The target is ribonuclease HI from Leptospira interrogans.

Target sequence: MITIYCDGASKGNPGPSSIGIVAYIHEKEEFRISERIGETTNNVAEWSALKKGIEECISRKFDSIHAYMDSELVVKQVNGKYKVKHPNLLEYKKEVDKLISSLHSFQITHVPREKIQSRINSQTKPFENKKLL

Starting minibinder sequence: QKKKKRLEILKIILKFMRKLTKKYKSNGGDWQEEFNEFVDAFEVFEDLDDDDDDEEVEEELFQIAIKRFRQFIILIKKLKQ

This is the structural model for those sequences.
């Protein structure tokens, strides 16, 4: 069982966006991702963070994932409580569902922003611009 | 119908919030997160299926949006002072 904390952020919504993921096994950090993803809505950034987190876990051969996010909307959309109809999100939902179907187990839980921030904010801001191509 | 009226209300609120985000963009602050959450909820609310209307989902999304708007206003008022 690997635990991931995923967050997406957008400045301006839509606007410059980034994702952050931190992964743990028994309170030990296994990996961390922080990257810019270009201009998106905040919903797209949140979905992108979840997708990237799951992809990295699979690439590292984990087959049981528990994801935490502060986006109640994304959590409910993944669990099927809210339908995904928005064109920008349909592709993400399809790909995430495919990834989840390949796992032995998957669970996603909504947590307050404070719990996500305490784990992801231990790093520099994802929006920090290095001006590299 | 009820969803269409709520959508009109949220569109008016969104237009107002966008004017304020433009005015205060150089200040930064926690109001940006509340704006993002409002827009997120608005996008999902807008895409709700009229024929497959789940009143509980519509109500939850509307209340989320209103809550984020209220918090946004609180934070913006602090900048005005």
């Amino acid at each position: 069982m690997i635990t991931i904390y995923c967050d997406g952020a957008s400045k301006g919504n839509p606007g410059p966006s980034s994702i952050g993921i931190v992964a743990y096994i028994h309170e030990k950090e296994e990996f961390r991702i922080s990257e810019r993803i270009g201009e998106t809505t905040n919903n797209v950034a949140e979905w992108s963070a979840l997708k990237k987190g799951i992809e990295e876990c699979i690439s590292r051969k984990f087959d049981s994932i528990h994801a935490y996010m502060d986006s109640e909307l994304v959590v409910k959309q993944v669990n099927g409580k809210y339908k995904v109809k928005h064109p920008n999100l349909l592709e993400y939902k399809k790909e995430v569902d495919k990834l989840i179907s390949s796992l032995h187990s998957f669970q996603i839980t909504h947590v307050p922003r404070e719990k996500i921030q305490s784990r992801i904010n231990s790093q520099t801001k994802p929006f920090e611009n290095k001006k590299l191509l | 119908q009820k969803k269409k009226k709520r959508l009109e209300i949220l569109k008016i609120i969104l237009k107002f919030m966008r004017k304020l985000t433009k005015k205060y963009k150089s200040n930064g602050g926690d109001w940006q997160e509340e704006f993002n959450e409002f827009v997120d909820a608005f996008e999902v609310f807008e895409d709700l299926d009229d024929d497959d209307d789940d009143e509980e989902v519509e109500e939850e999304l509307f209340q989320i949006a209103i809550k984020r708007f209220r918090q946004f206003i609180i934070l913006i008022k602090k900048l005005k002072q």

All structures and outcomes described here were computed from models of the binding interface, not measured.

The first step made two mutations in the binder: Glu34→Leu in helix 2 and Leu61→Phe in helix 3. Glu34 had no lasting contact with the target, while Leu61 lay against the target's Tyr82. The variant ranked far lower than the starting design, which remained the incumbent. Phe61 reached both Tyr82 and Leu73, and Leu34 touched nothing consistently. The ring may have been too bulky, though the contacts did not explain so large a drop.

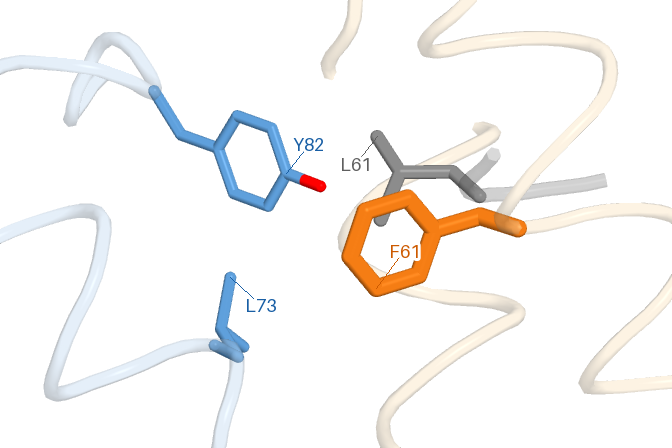
Leu61→Phe beside Leu73 and Tyr82, with the old side chain in gray, the new one in orange and target residues in blue. These views use one predicted model apiece and draw its polar contacts as dashes; the description keeps to bonds found in a majority of the models.

Next came Glu33→Lys in helix 2 and Asp49→Tyr in the following loop. The old residues formed salt bridges with the target's Arg113 and Lys85, respectively. The ranking was essentially unchanged, and the incumbent stayed. Lys33 paired with the target's acidic Asp7, Glu46 and Asp70 but sat near the like-charged Arg113, and Tyr49 lost hold of Lys85. Gains and losses may have canceled.

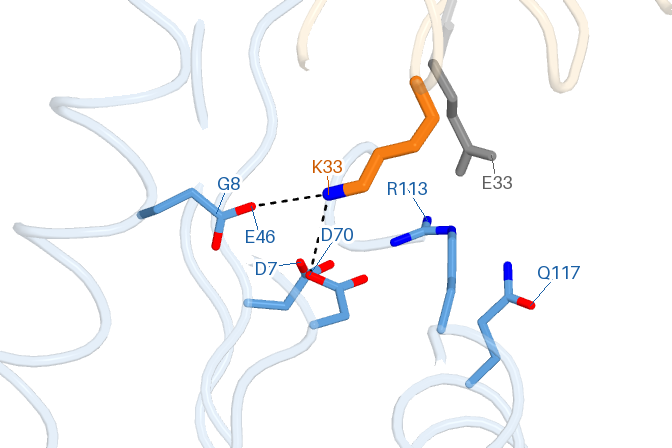
Glu33→Lys with the target's Asp7, Glu46, Asp70 and Arg113.

The third step combined Tyr24→Phe, Glu33→Phe and Glu43→Gln. Tyr24, in helix 1, made no persistent target contact, Glu33 paired with Arg113, and Glu43 hydrogen-bonded to the target's Asn43. This design outperformed the incumbent in silico, and all three mutations were carried forward. Phe33 rested against Asp70 and Arg113, while the binder's Asp30 took over the salt bridge. Neither Phe24 nor Gln43 engaged the target steadily. Aromatic rings pack well against arginine, making Phe33 a plausible, though not isolated, contributor.

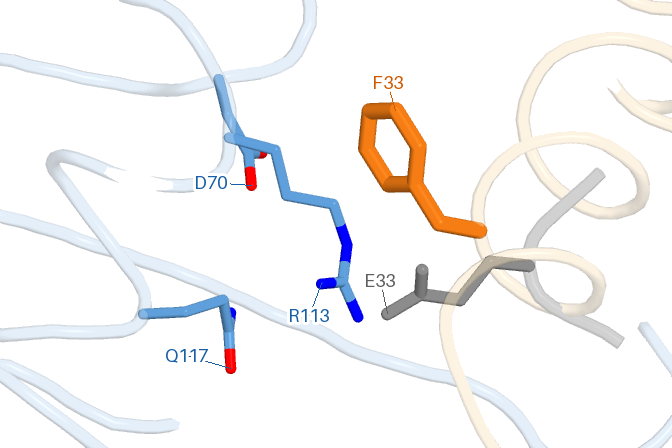
Glu33→Phe with the target's Asp70, Arg113 and Gln117.

Phe33→Glu, Asp40→His and Asp52→Tyr followed. Phe33 covered Asp70 and Arg113, and the loop residue Asp52 grazed the target's Lys83. Asp40, in helix 2, hydrogen-bonded to the target's Asn13, Asn42 and the backbone of Asn43. The variant was predicted to bind far worse and was discarded. It could not be placed reliably on the target, so its contacts were unknown. Since the starting design had tolerated Glu33, disruption of the Asp40 network was a likelier cause.

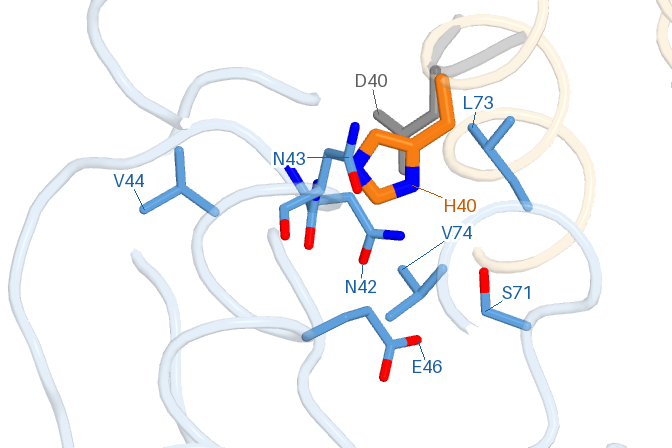
Asp40→His, laid onto the earlier design's pose, with the target's Asn42, Asn43, Glu46 and Leu73.

The fifth step tried Phe33→Tyr, Phe35→Arg and Glu60→Asp. Phe33 sat on Asp70 and Arg113, and Phe35 brushed the target's Gly12 and Asn13. From helix 3, Glu60 formed salt bridges with the target's Lys76 and Lys81 and a hydrogen bond with Tyr82. The combination was computed to be unfavorable and was dropped. Tyr33 added a hydrogen bond to the Asp70 backbone, and Arg35 found no regular partner. Asp60 kept Lys76 and Tyr82 but lost Lys81, perhaps for lack of reach.

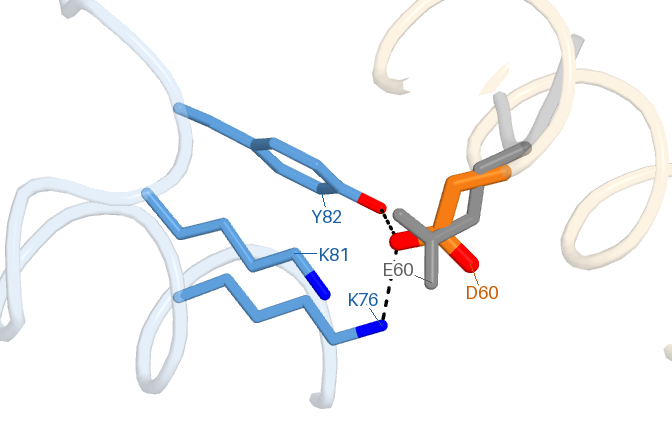
Glu60→Asp with the target's Lys76, Lys81 and Tyr82.

Two helix 3 mutations came next, Val57→Thr and Ile64→Leu. Both old residues touched Tyr82, and Ile64 also met the target's Glu72. The pair was predicted to boost binding, and the variant became the incumbent. Thr57 stayed against Tyr82, while Leu64 settled on the target's Leu73. Leucine suits a helix and had found a hydrophobic partner, which may have outweighed the loss of the salt bridge between Glu60 and Lys76.

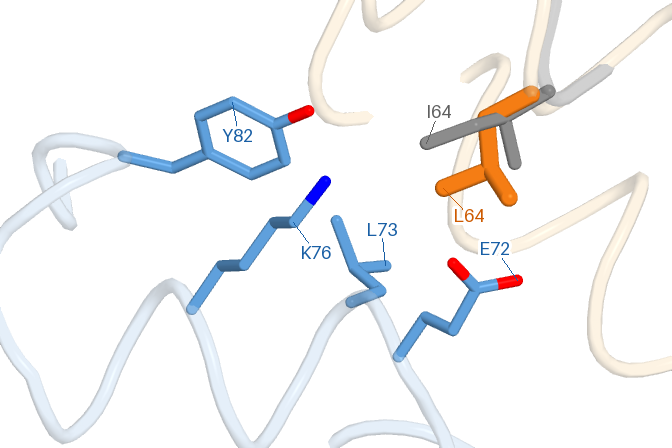
Ile64→Leu with the target's Glu72, Leu73, Lys76 and Tyr82.

The seventh step introduced Leu20→Glu, Ser26→Ile and Lys67→Arg. Leu20, in helix 1, had no regular target partner. The loop residue Ser26 hydrogen-bonded to the backbone of the target's Lys11, and Lys67, in helix 3, paired with Glu72. The variant ranked level with the incumbent and was not adopted. Arg67 preserved the salt bridge, while Glu20 and Ile26 made no stable contact. Losing the serine's bond seemed tolerable, possibly because the binder's Gln32 gained one to the backbone of the target's Ser10.

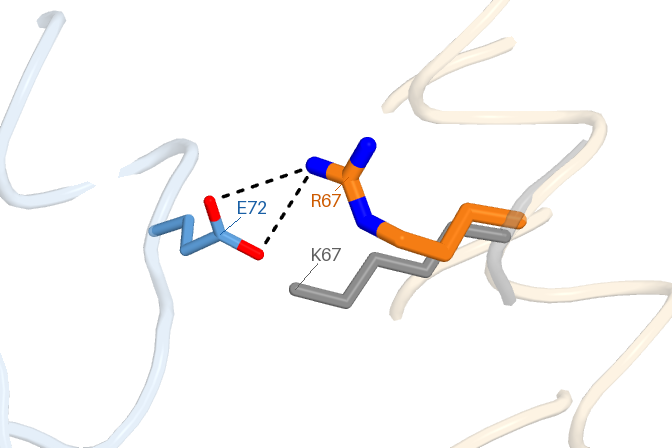
Lys67→Arg opposite the target's Glu72.

Then came Phe33→Trp, Asp52→Asn and Glu60→Leu. Phe33 lay on Asp70 and Arg113, Asp52 held Lys83 through packing and a backbone hydrogen bond, and Glu60 bonded to Lys81 and Tyr82. This set underperformed in silico and was set aside. Trp33 kept its packing and added a hydrogen bond to Asp70, but Asn52 let go of the target and Leu60 merely leaned on Tyr82. Removing negative charges from a lysine-rich surface probably cost more than any gain.

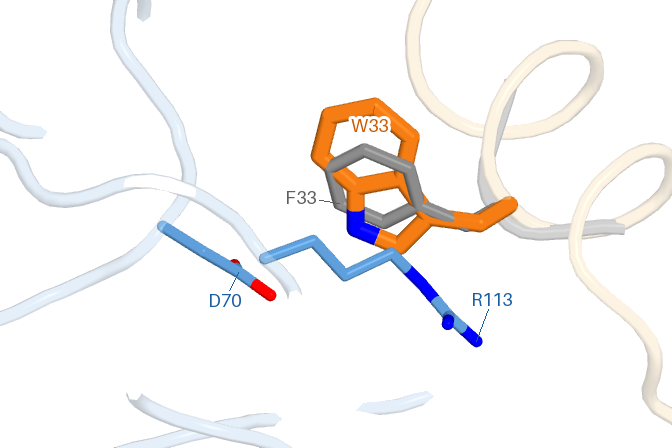
Phe33→Trp with the target's Asp70 and Arg113.

The ninth step paired Glu37→Gln with Lys67→Arg. Glu37, in helix 2, hydrogen-bonded to the target's Asn42 and Ser71 but lay close to the like-charged Glu46, and Lys67 paired with Glu72. Predicted binding hardly moved, so the incumbent stood. Gln37 replaced the repulsion with a hydrogen bond to Glu46 but gave up its earlier partners, apparently an even trade. Arg67 again kept the salt bridge.

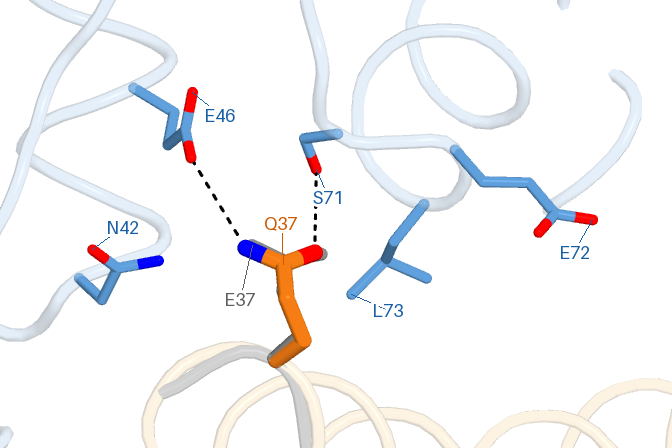
Glu37→Gln with the target's Asn42, Glu46 and Ser71.

Ser26→Asn, Gln43→Met and Thr57→Asn were tested together. Ser26 bonded to the Lys11 backbone, Gln43 skimmed the target's His86, and Thr57 rested on Tyr82. The result ranked lower and was not kept. Asn26 only brushed Lys11, Met43 met the target's Thr41, and Asn57 added a hydrogen bond to the Lys81 backbone. Nearby, the binder's Asp49 gained a salt bridge to Lys85, but Asp53 lost its own and Asp52 lost its backbone bond to Lys83. A disturbed acidic loop may have been responsible.

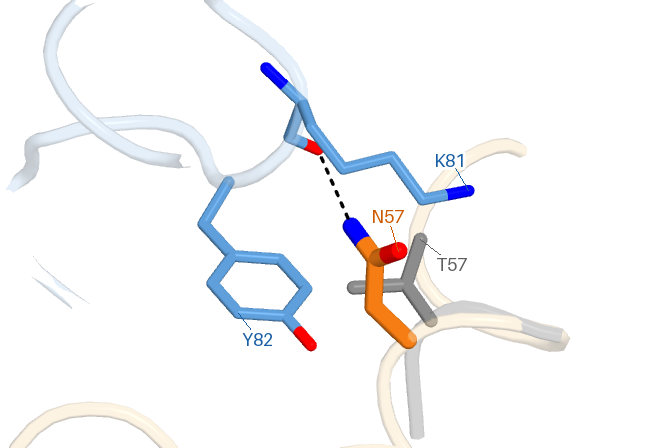
Thr57→Asn with the target's Lys81 and Tyr82.

The eleventh step made Ala41→Gly and Val44→Ile in helix 2, and Arg68→Ile in helix 3. Val44 packed against Leu73, which Ala41 touched lightly, and Arg68 had marginal contact with Glu72. These mutations were predicted to diminish binding, leaving the incumbent in place. Ile44 extended to the target's Gln77, Gly41 stayed near Leu73, and Ile68 fell out of contact. The binder's Asp30 and Asp53 lost their salt bridges. Glycine tends to loosen helices, which could have contributed.

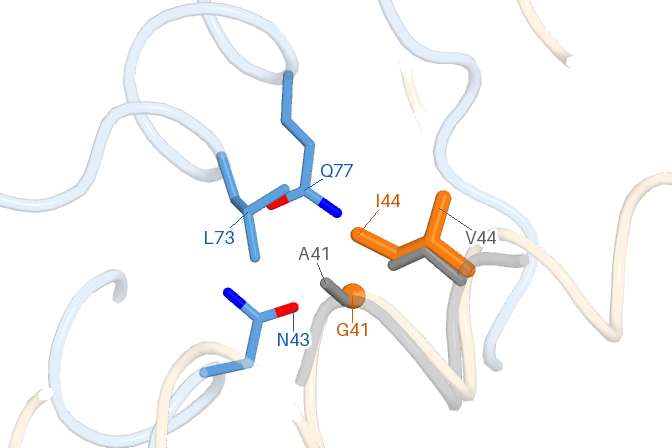
Val44→Ile and Ala41→Gly with the target's Asn43, Leu73 and Gln77.

Asp40→Met and Asp53→Gln came next. Asp40 bonded to Asn13, Asn42 and Asn43, and Asp53 paired with Lys85. The variant underperformed by a wide margin in silico and was rejected. Met40 packed against the target's Asn43, Leu73 and Val74, while Gln53 just grazed Lys83. The binder's Val39 also slipped off Asn13. Hydrophobic packing seemed a poor substitute for the aspartate's hydrogen bonds, though the lost salt bridge may have added to the cost.

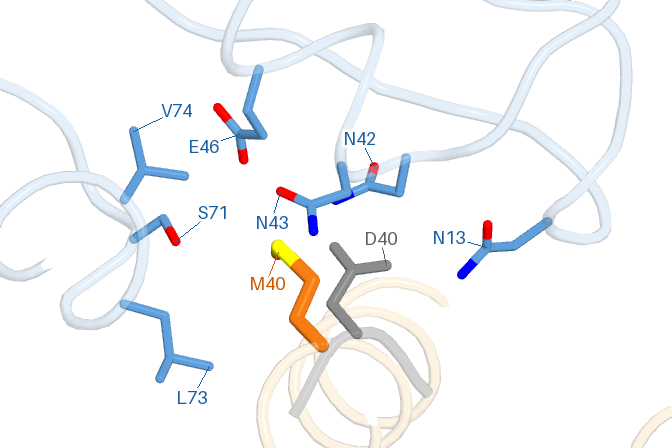
Asp40→Met with the target's Asn13, Asn42, Asn43, Leu73 and Val74.

The thirteenth step brought Phe33→Asn, Phe35→Tyr and Glu60→Asp. Phe33 spanned Asp70 and Arg113, Phe35 brushed Gly12, and Glu60 held Lys81 and Tyr82. The design was predicted to bind worse, and the incumbent remained. Asn33 touched only Arg113, Tyr35 grazed Asn13, and Asp60 kept Tyr82 but exchanged Lys81 for Lys76. As in the fifth step, bonds from the binder's Asn36 to Asn42 and from Glu37 to Ser71 disappeared, suggesting that helix 2 sat less snugly.

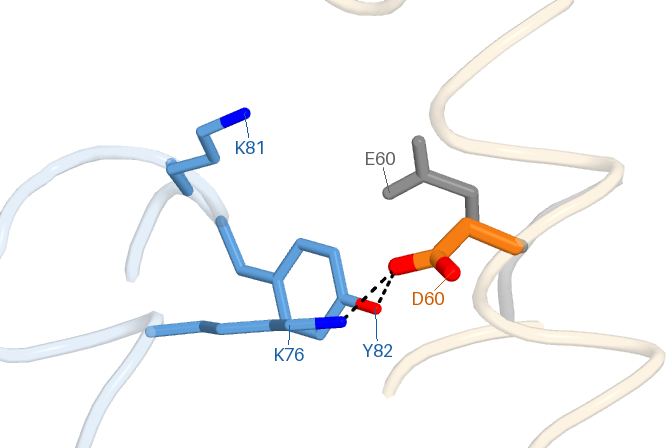
Glu60→Asp with the target's Lys76, Lys81 and Tyr82.

Ser26→Val and Phe33→His then replaced the serine bonded to the Lys11 backbone and the ring lying on Asp70 and Arg113. The pair was computed to be unfavorable and went no further. Val26 made only a glancing contact with the target's Leu133, and His33 kept Arg113 but not Asp70. Because Ser26 had been replaced without evident harm in the seventh step, the smaller, more polar ring was the likelier culprit.

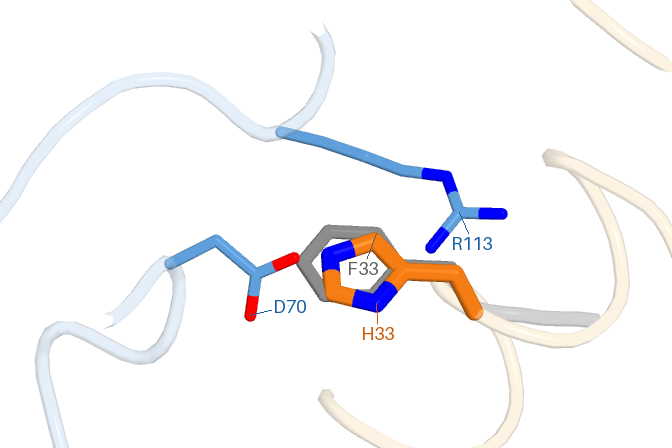
Phe33→His with the target's Asp70 and Arg113.

The fifteenth step comprised Asp40→Asn, Asp49→Pro and Leu61→Met. Asp40 sat among the target's asparagines, Asp49 lightly touched Lys85, and Leu61 lay on Tyr82. The variant ranked far lower and was abandoned, with no trustworthy binding pose emerging. Asparagine resembles aspartate in size but lacks its charge and turns an acceptor into a donor, which could have broken the network. Proline might also have distorted the loop.

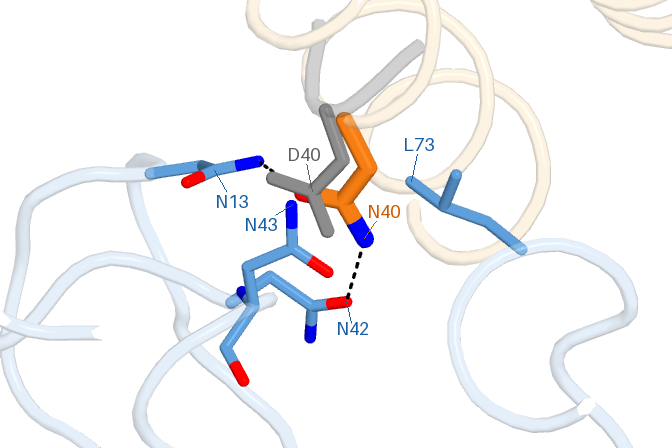
Asp40→Asn with the target's Asn13, Asn42, Asn43 and Leu73.

Thr21→Lys, Ser26→Ile and Gln32→Leu followed. Thr21, in helix 1, had no sustained target contact, Ser26 bonded to the Lys11 backbone, and Gln32, in helix 2, brushed Ser10 and Lys11. This design ranked higher, and all three mutations joined the incumbent. Ile26 made no steady contact, but Lys21 now bonded to the Lys11 backbone and Leu32 packed against that residue. The binder's Gly29 gained a backbone hydrogen bond to Arg113. A longer donor and a hydrophobic neighbor plausibly held Lys11 better together.

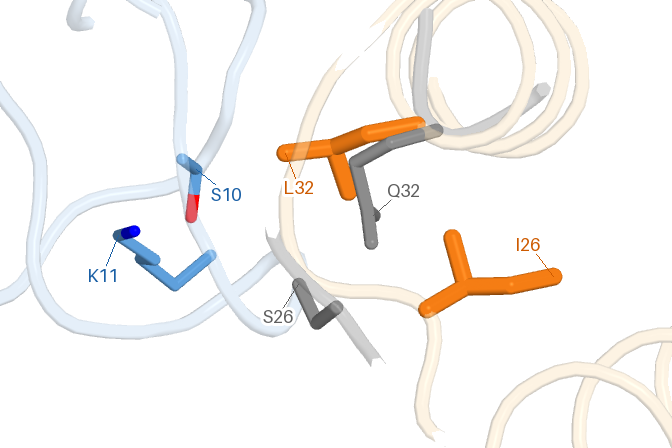
Gln32→Leu and Ser26→Ile with the target's Ser10 and Lys11.

The seventeenth step tested Phe35→Lys and Glu60→Met. Phe35 skimmed Gly12 and Asn13, while Glu60 bonded to Lys81 and Tyr82. The variant was predicted to bind much worse, and the incumbent was retained. The binder shifted on the target, with Lys35 forming salt bridges to Asp7 and Glu46 close to the like-charged Arg113, and Met60 packing on Lys81 and Tyr82. The shift broke the bonds from Lys21 to Lys11 and from Gly29 and Asp30 to Arg113, losses the new contacts apparently could not repay.

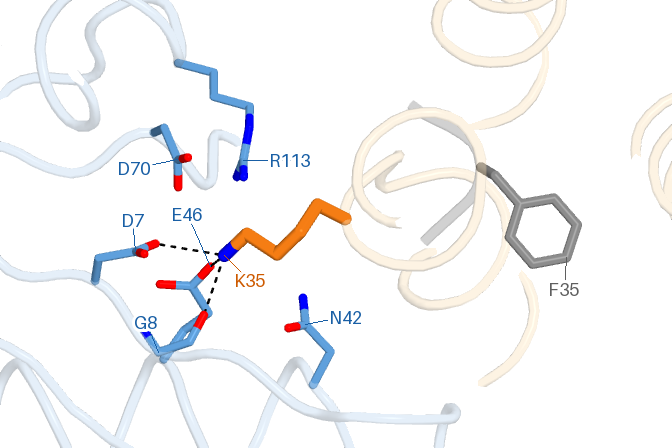
Phe35→Lys, with the old binder laid onto the new pose, beside the target's Asp7, Gly8, Glu46 and Arg113.

The best design overall came from the sixteenth step. It ranked far higher than the start and had a confidently predicted interface, carrying Thr21→Lys, Tyr24→Phe, Ser26→Ile, Gln32→Leu, Glu33→Phe, Glu43→Gln, Val57→Thr and Ile64→Leu.

Final sequence: QKKKKRLEILKIILKFMRKLKKKFKINGGDWLFEFNEFVDAFQVFEDLDDDDDDEETEEELFQLAIKRFRQFIILIKKLKQ

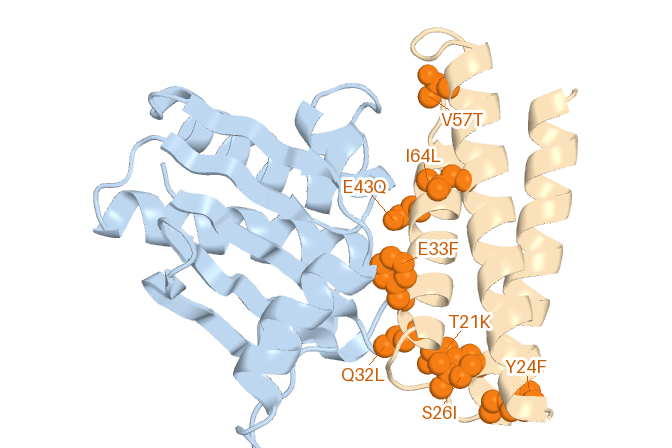
The final complex, with the target in pale blue, the binder in pale orange and side chains that differ from the start as orange spheres.

Mutations always came in groups, so preferences at single positions remain inferences. Above all, the predictions favor a polar core on binder helix 2, with Asn36 and Asp40 hydrogen-bonding to the target's asparagines and Val39 resting on Asn13. Every variant lacking Asp40 ranked far lower. Nearby, they favor Phe33 against the target's Asp70 and Arg113, Asp30 paired with that arginine, and Lys21 and Leu32 around the target's Lys11.

Elsewhere, the predictions favor modest side chains on the target's Leu73 and Tyr82, namely Val44, Thr57, Leu61 and Leu64. They also favor complementary charges: Glu60 toward the target's Lys81, Asp52 and Asp53 toward Lys83 and Lys85, and lysine or arginine at position 67 toward Glu72. They argue against replacing Asp40, shortening or neutralizing Glu60, exchanging Phe33 for another ring, or putting a positive charge at position 35. New contacts were often not enough when established bonds were lost along the way.